A lone histidine on a strand stands out in a binding site otherwise built from helices and loops. It belongs to our target, a fructose/mannitol-family IIA component of the PTS system from Eubacteriales, of which the sequence here may be a single domain.

Target sequence: MKIIDLLKSDCINLNLKTVNKNQCIDNLVDLMYKTGNIKDKEIYKKSILEREALSTTGIGDAIAIPHGKSSSVKQATLIAAVCRDGIDYDSLDGQPSKLFFMIAVPENGDNLHLEVLARLSTILMDNDFKESLINSRSNDEFLRLIDKKKKKNMVKKKMNIVILIIES

Starting minibinder, 77 residues: SEEKLIKLLKKFEYDIILVLALLINNPDKAFKYLKKLIKKDDNIAVVLIKVLKKYDDDEIIKKFKEKVEEEYEKQQQ

Predicted structure:
Amino acid sequence: MKIIDLLKSDCINLNLKTVNKNQCIDNLVDLMYKTGNIKDKEIYKKSILEREALSTTGIGDAIAIPHGKSSSVKQATLIAAVCRDGIDYDSLDGQPSKLFFMIAVPENGDNLHLEVLARLSTILMDNDFKESLINSRSNDEFLRLIDKKKKKNMVKKKMNIVILIIES
Amino acid sequence: SEEKLIKLLKKFEYDIILVLALLINNPDKAFKYLKKLIKKDDNIAVVLIKVLKKYDDDEIIKKFKEKVEEEYEKQQQ
Repeated sequence: MKIIDLLKSDCINLNLKTVNKNQCIDNLVDLMYKTGNIKDKEIYKKSILEREALSTTGIGDAIAIPHGKSSSVKQATLIAAVCRDGIDYDSLDGQPSKLFFMIAVPENGDNLHLEVLARLSTILMDNDFKESLINSRSNDEFLRLIDKKKKKNMVKKKMNIVILIIES
Repeated sequence: SEEKLIKLLKKFEYDIILVLALLINNPDKAFKYLKKLIKKDDNIAVVLIKVLKKYDDDEIIKKFKEKVEEEYEKQQQ
């Protein structure tokens, strides 16, 4: 499955303006709700906050990937946002987060969110690609950059076995 | 106990996947992220070591597991 299959042009906000992590999550949940794939925004927000309370999804290198399974999700959906000034997201490296991908997964869905997380972390290791996304001038450019990006680690699929084992 | 391990696996499954995805592409970055996770809650090391033990025949995984064991012991001191 391609990342582009989950991410739609009108669900990208390249000019995210927030003052703190809580407001950032509110804005991302609002953008996710706009997709039409969320039944109840407050139930969905609760699932995001519950996951975030276990450990931050600000994984460092300016990236955050908030996510959660919820009964409020109709189908798997991805949204993206950019805050070029950076937001204090309690990231693992103590640095601001600028690039956000939020992943919504139905409660009964397969572990699709784990596959999406693995794919995103793989392509975002390319610093030039990451900076190109952060500096994108339009939602269509953002999507084009992702669509062009080839997954370089398809040959190293041994670790996919570990992902499958973690799946219950 | 097995029940405790299952609860820890559910708690850390996303963190474990992120570390393993990083390990495939950049082991040094994977270890840097893991050190910070262990500092916040060292139970992630316990779970990760058990997961990685299943793949001891892979030298990259075995060496990474040994580094995780060393870091876990270091933080217990």

All structures and binding effects here are computed, not measured, and could be mistaken. Each mutant carries replacements in the binder and is compared with the parent, the best design up to that point.

## Mutant 1

Would I17->V/L22->M/N25->G be a gain or a loss for binding? A predicted gain, and the mutant becomes the parent.

The starting binder finds no reliable placement on the target, whereas this one does. All three replacements lie in helix 1. V17 settles against target L114, A118 and I166, M22 meets target M125, and G25 just brushes that same methionine. Smaller side chains at 17 and 25 may let the helix approach this nonpolar surface, but no one replacement can take the credit.

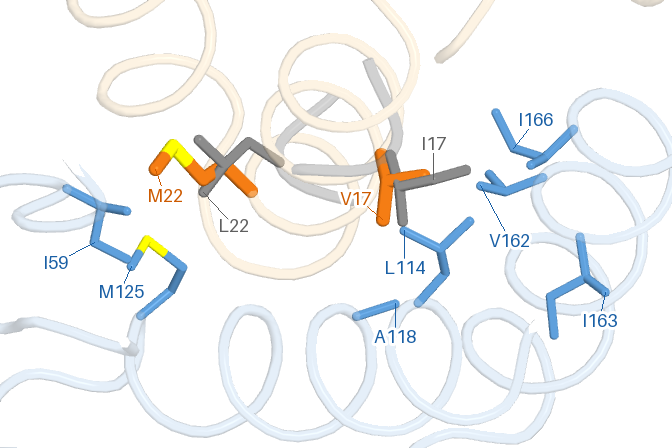
I17->V and L22->M near target L114, A118, M125 and I166, with old side chains in gray, new ones in orange and target residues in blue. These views use one predicted model apiece and draw its polar contacts as dashes; some don't hold up in repeat predictions, and the text doesn't count them.

## Mutant 2

Would swapping the parent for V17->I/Y55->W improve our hit? No, it is predicted to be a lateral change, so the parent stays.

I17 keeps the valine's partners and adds target L117 and M159. In helix 3, W55 retains target I161 but trades I165 for K158 and V162. Meanwhile binder A21 loses its contact with target A118 and its backbone hydrogen bond to T122. The larger side chains may win new contacts at the expense of existing ones.

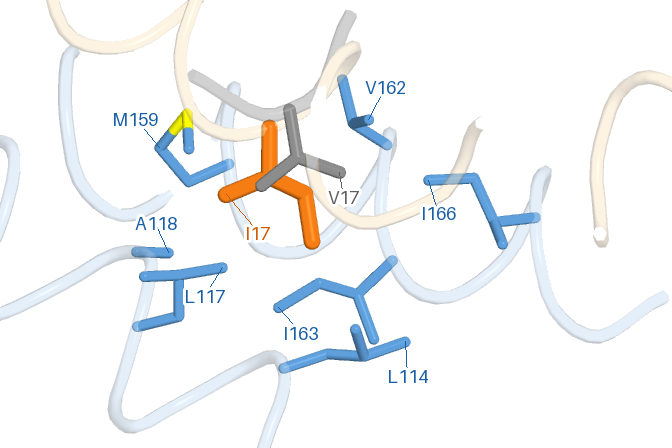
V17->I among target L114, L117, A118, M159 and I166.

## Mutant 3

K36->L and the parent bind about equally: true or false? False; the mutant is predicted to bind far better and is carried forward.

In helix 2, K36 lies against L92 on a target loop. Leucine keeps that contact and reaches target D93 too, while binder L37 joins in at L92 and binder N26 meets target M125. A nonpolar side chain probably covers the target's leucine better than a flexible, charged one, helping to seat the helix.

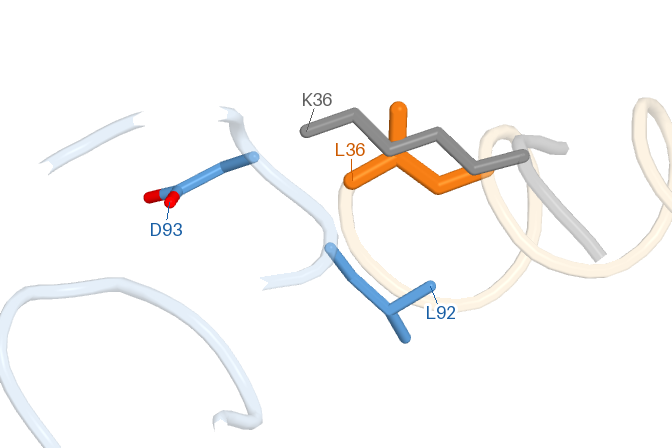
K36->L beside target L92 and D93.

## Mutant 4

Does L18->I/I61->R gain or lose binding? It loses heavily in the prediction and is dropped.

The partners are unchanged, so they do not explain the result. Position 18 in helix 1 still touches target I59 and L117, and position 61 in helix 4 still touches target K158. Arginine may be repelled by that lysine, or the branching of isoleucine may fit less well than leucine.

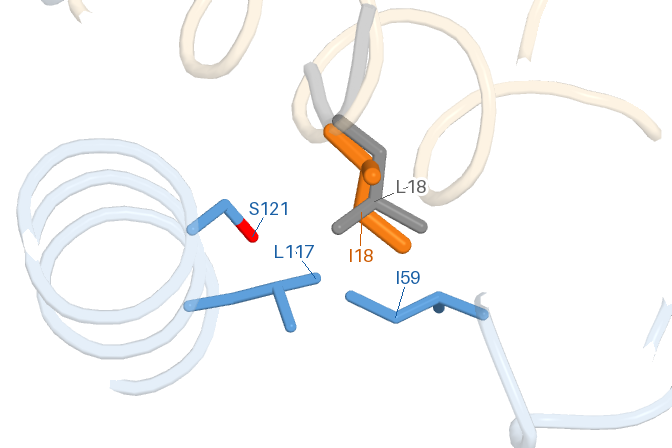
L18->I with target I59, L117 and S121.

## Mutant 5

Would trading the parent for I24->K/D58->S be an improvement? No, a large predicted setback, and we keep the parent.

I24 in helix 1 nestles among target T122, V155 and M159, whereas K24 reaches only M154. Serine in the loop at 58 gives up the aspartate's salt bridge to target K158. The binder shifts, and its A21 loses the hydrogen bond to target T122. Either a charge in a largely nonpolar niche or the missing salt bridge could be responsible.

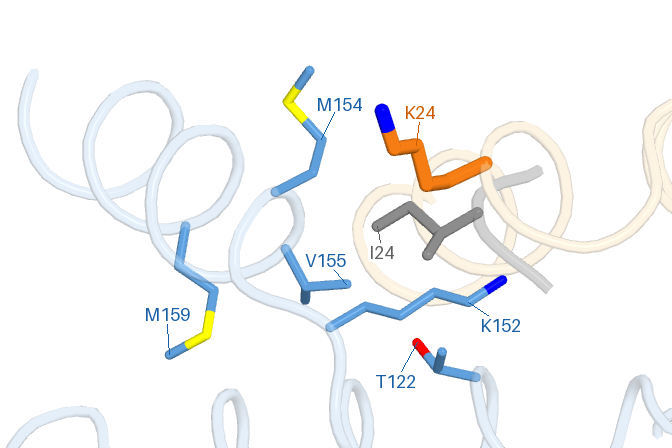
I24->K with target T122, M154, V155 and M159.

## Mutant 6

Is it true that Y14->D binds about as well as the parent? True, as modelled, and the parent keeps its place.

Y14 in helix 1 spreads its ring against target R51, H67, H113 and L114. Aspartate instead forms a salt bridge with R51 and a hydrogen bond to H67, the strand histidine, and touches L117. These polar bonds seem to make up for the lost ring, suggesting two ways to satisfy this patch.

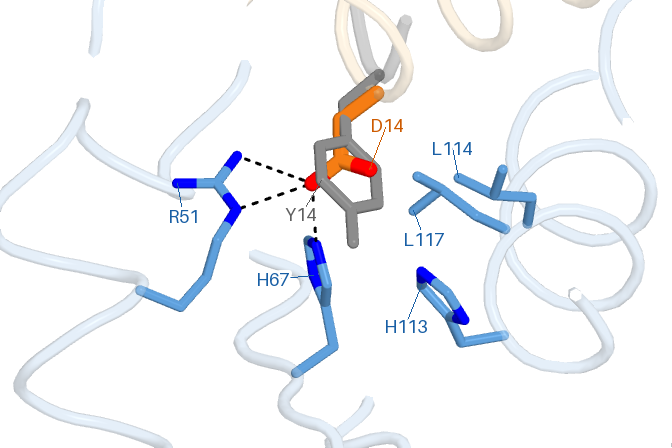
Y14->D among target R51, H67, H113, L114 and L117.

## Mutant 7

Is I61->F a gain or a loss? A computed gain, which makes it the new parent.

Isoleucine touches only target K158. Phenylalanine keeps that contact and extends to target I161, and neighboring binder I60 now meets K158 as well. Much of a lysine side chain is hydrocarbon, and a broad, uncharged ring plausibly covers it well.

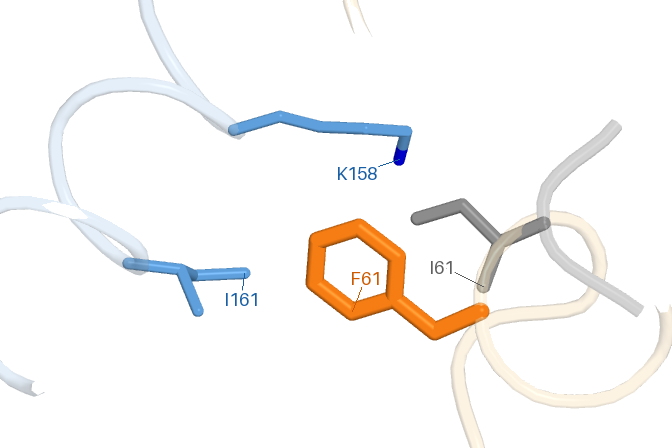
I61->F next to target K158 and I161.

## Mutant 8

Would replacing the parent with L18->F/V51->H improve the binder? No, the predicted setback is large, and neither replacement is kept.

F18 adds target L117 to the leucine's contact with I59. In helix 3, H51 touches target I165 just as valine does, and binder L20 gains target V162 and I165. Added contacts evidently need not mean a better fit. The ring at 18 may crowd the interface, or polar histidine may suit I165 poorly, but the contacts do not settle it.

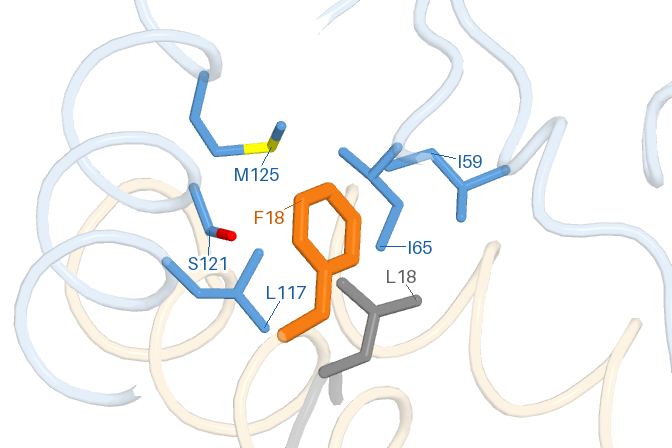
L18->F with target I59, I65, L117, S121 and M125.

## Mutant 9

True or false: A21->P/L37->I is a match for the parent? False; predicted binding is far worse, so it is discarded.

In the parent, A21 in helix 1 touches target A118 and hydrogen-bonds through its backbone to T122, while L37 in helix 2 rests against target L92. The mutant has no dependable placement at all. Proline lacks the amide hydrogen a helix needs and is the likelier culprit, although L37->I may contribute.

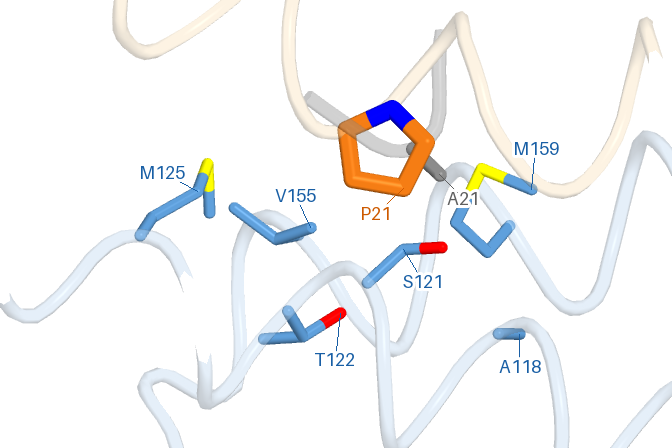
A21->P near target A118, S121 and T122.

## Mutant 10

Would binding gain or lose from Y14->K/D58->N? The prediction is a severe loss, leaving the parent in place.

The parent's Y14 contacts target R51, H67 and L117, and its D58 pairs with target K158. The mutant cannot be placed with any confidence. Lysine brings positive charge toward R51, where a negative charge is tolerated, and asparagine cannot form the salt bridge. Both may hurt, and their effects cannot be separated.

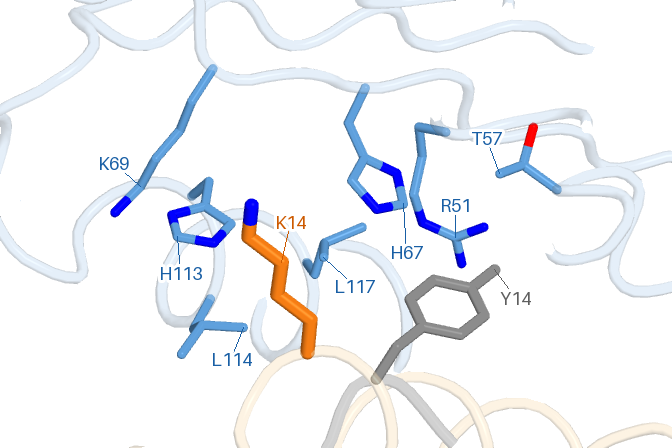
Y14->K with target R51, H67, H113, L114 and L117.

## Mutant 11

Would switching to K4->Y/K7->R/G25->A improve our hit? No, a predicted setback, and the parent stays.

Positions 4 and 7 in helix 1 make no lasting target contact before or after. A25 presses against target T122 and M125, which glycine only grazes, but binder I24 loses T122 and binder N26 loses M125. The added methyl may nudge its neighbors away, though the other replacements could act indirectly.

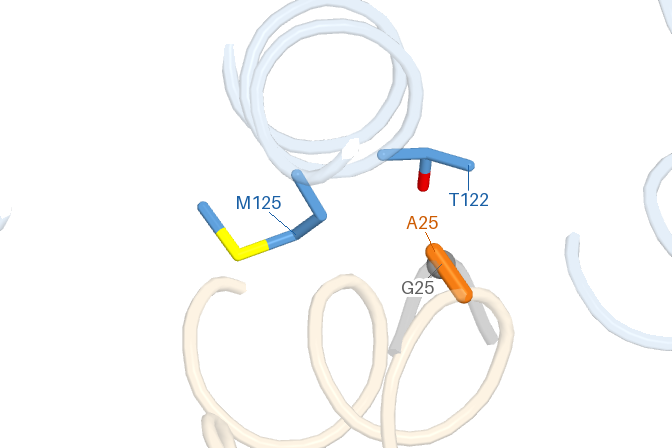
G25->A beside target T122 and M125.

## Mutant 12

K40->R binds about as well as the parent: true or false? True, by prediction, so lysine remains.

K40 in helix 2 only skims target L92, and arginine makes fuller contact. That brings no clear benefit, perhaps because binder L36 and L37 already cover this leucine and the side chain is still charged.

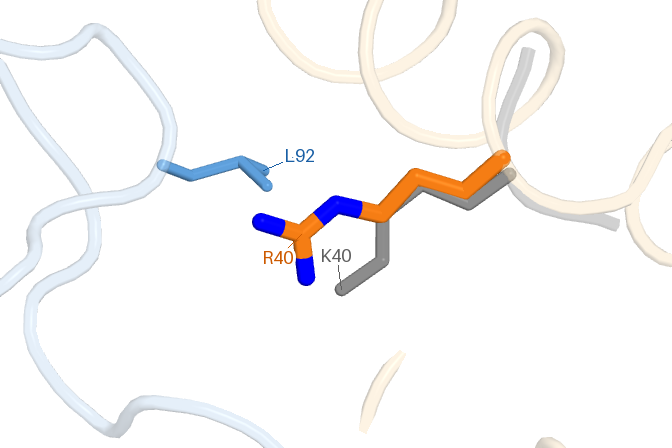
K40->R beside target L92.

## Mutant 13

Is A21->Q/I24->S/Y33->I a gain or a loss? A large predicted loss, and it is set aside.

In the parent, A21 meets target A118 and T122, I24 meets target T122, V155, K158 and M159, and Y33 in helix 2 bridges target I59 and L92. None of the new residues holds a steady contact. The binder moves, and its Y14, V17 and M22 lose target R51, I166 and I59, respectively. Crowding at 21 and lost nonpolar surface at 24 and 33 are all possible causes.

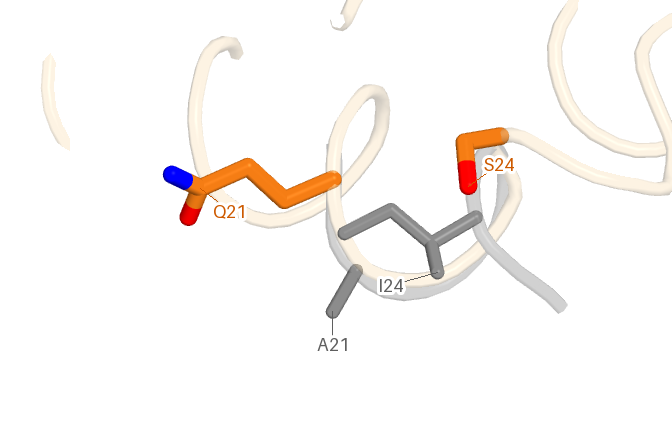
I24->S and A21->Q, with the parent binder laid onto the mutant's pose and no target residue near enough to draw.

## Mutant 14

Would exchanging the parent for A21->M be an improvement? No, it is a large computed setback and is not kept.

Methionine retains target A118 and reaches S121, M159 and V162, but the backbone hydrogen bond to T122 disappears. Binder I24 also loses target T122 and M159, and binder N26 loses target M125. This single replacement suggests that a long side chain at 21 props helix 1 away from its seat.

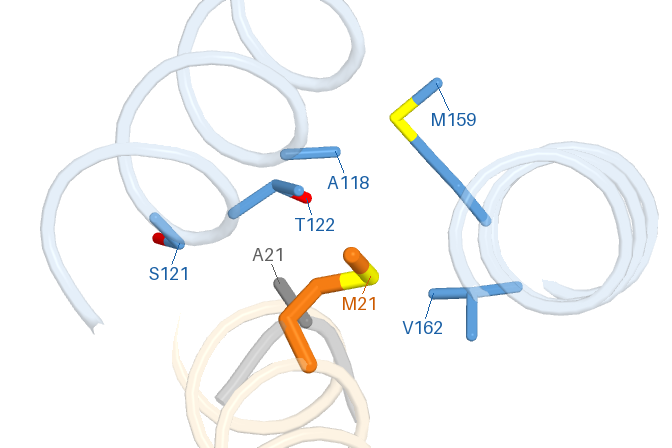
A21->M among target A118, S121, T122, M159 and V162.

## Mutant 15

Is it true that E13->K/A21->G and the parent bind about equally? False; the mutant is predicted to bind better and takes over.

G21 gives up the contact with target A118 but keeps the backbone hydrogen bond to T122. Position 13, also in helix 1, moves from target L114 to I166. Binder Y14 gains target H113 and L114, and binder L9 gains I165, although binder V17, I24 and Y55 each shed a contact. Glycine may allow a closer approach, consistent with the other results at 21, but K13 could equally contribute.

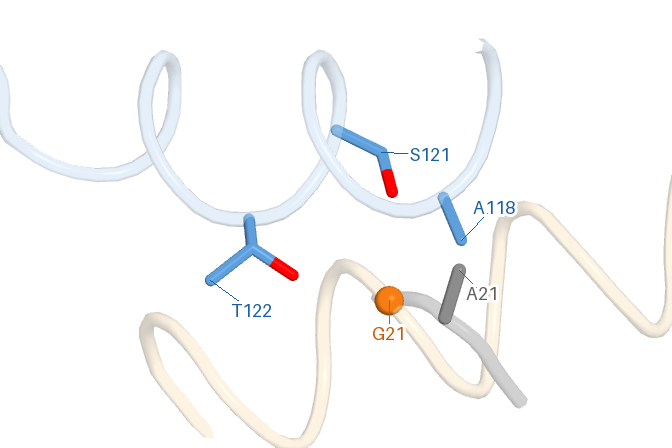
A21->G near target A118, S121 and T122.

## What the target wants

Mutant 15 is the best design overall, carrying E13->K/I17->V/A21->G/L22->M/N25->G/K36->L/I61->F. It has a confidently modelled interface and is predicted to bind far better than the start.

Final sequence: SEEKLIKLLKKFKYDIVLVLGMLIGNPDKAFKYLKLLIKKDDNIAVVLIKVLKKYDDDEIFKKFKEKVEEEYEKQQQ

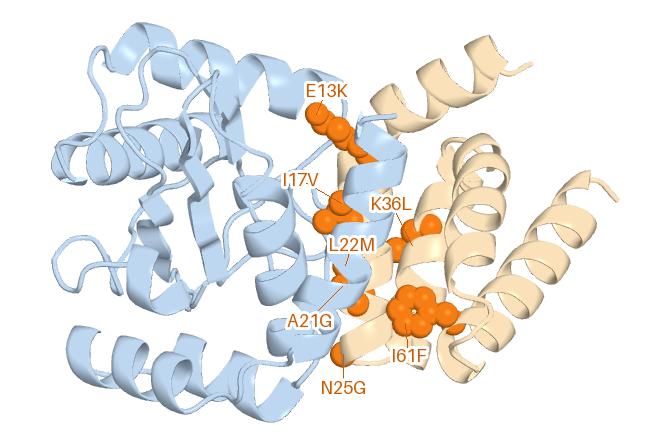
The final complex, with the target in pale blue, the binder in pale orange and side chains that differ from the start as orange spheres.

The predictions favor a close-lying helix 1 with very small residues at 21 and 25, preserving the backbone hydrogen bond from 21 to target T122. Around them, nonpolar binder V17, L18, L20, M22 and I24 cover target I59, L114, L117, A118, M125, V155, M159 and V162. Position 14 can meet target R51 and H67 with either tyrosine or aspartate.

On helix 2, the predictions favor leucine at 36, which joins binder Y33 and L37 around target L92, while 40 accepts lysine or arginine. Binder K29 forms a salt bridge with target D61, though it is untested and sits near the like-charged target K130. On the other flank, binder V51 touches target I165, and target K158 receives a hydrogen bond to its backbone from Y55, a salt bridge from D58 and cover from the favored ring of F61.

The clearest thing to avoid is a long side chain at 21. With less certainty, since these come from combined replacements, the predictions also disfavor proline at 21, a side chain at 25, polar residues at 24, replacing L18, removing the acid at 58, and positive charge facing target R51 or K158.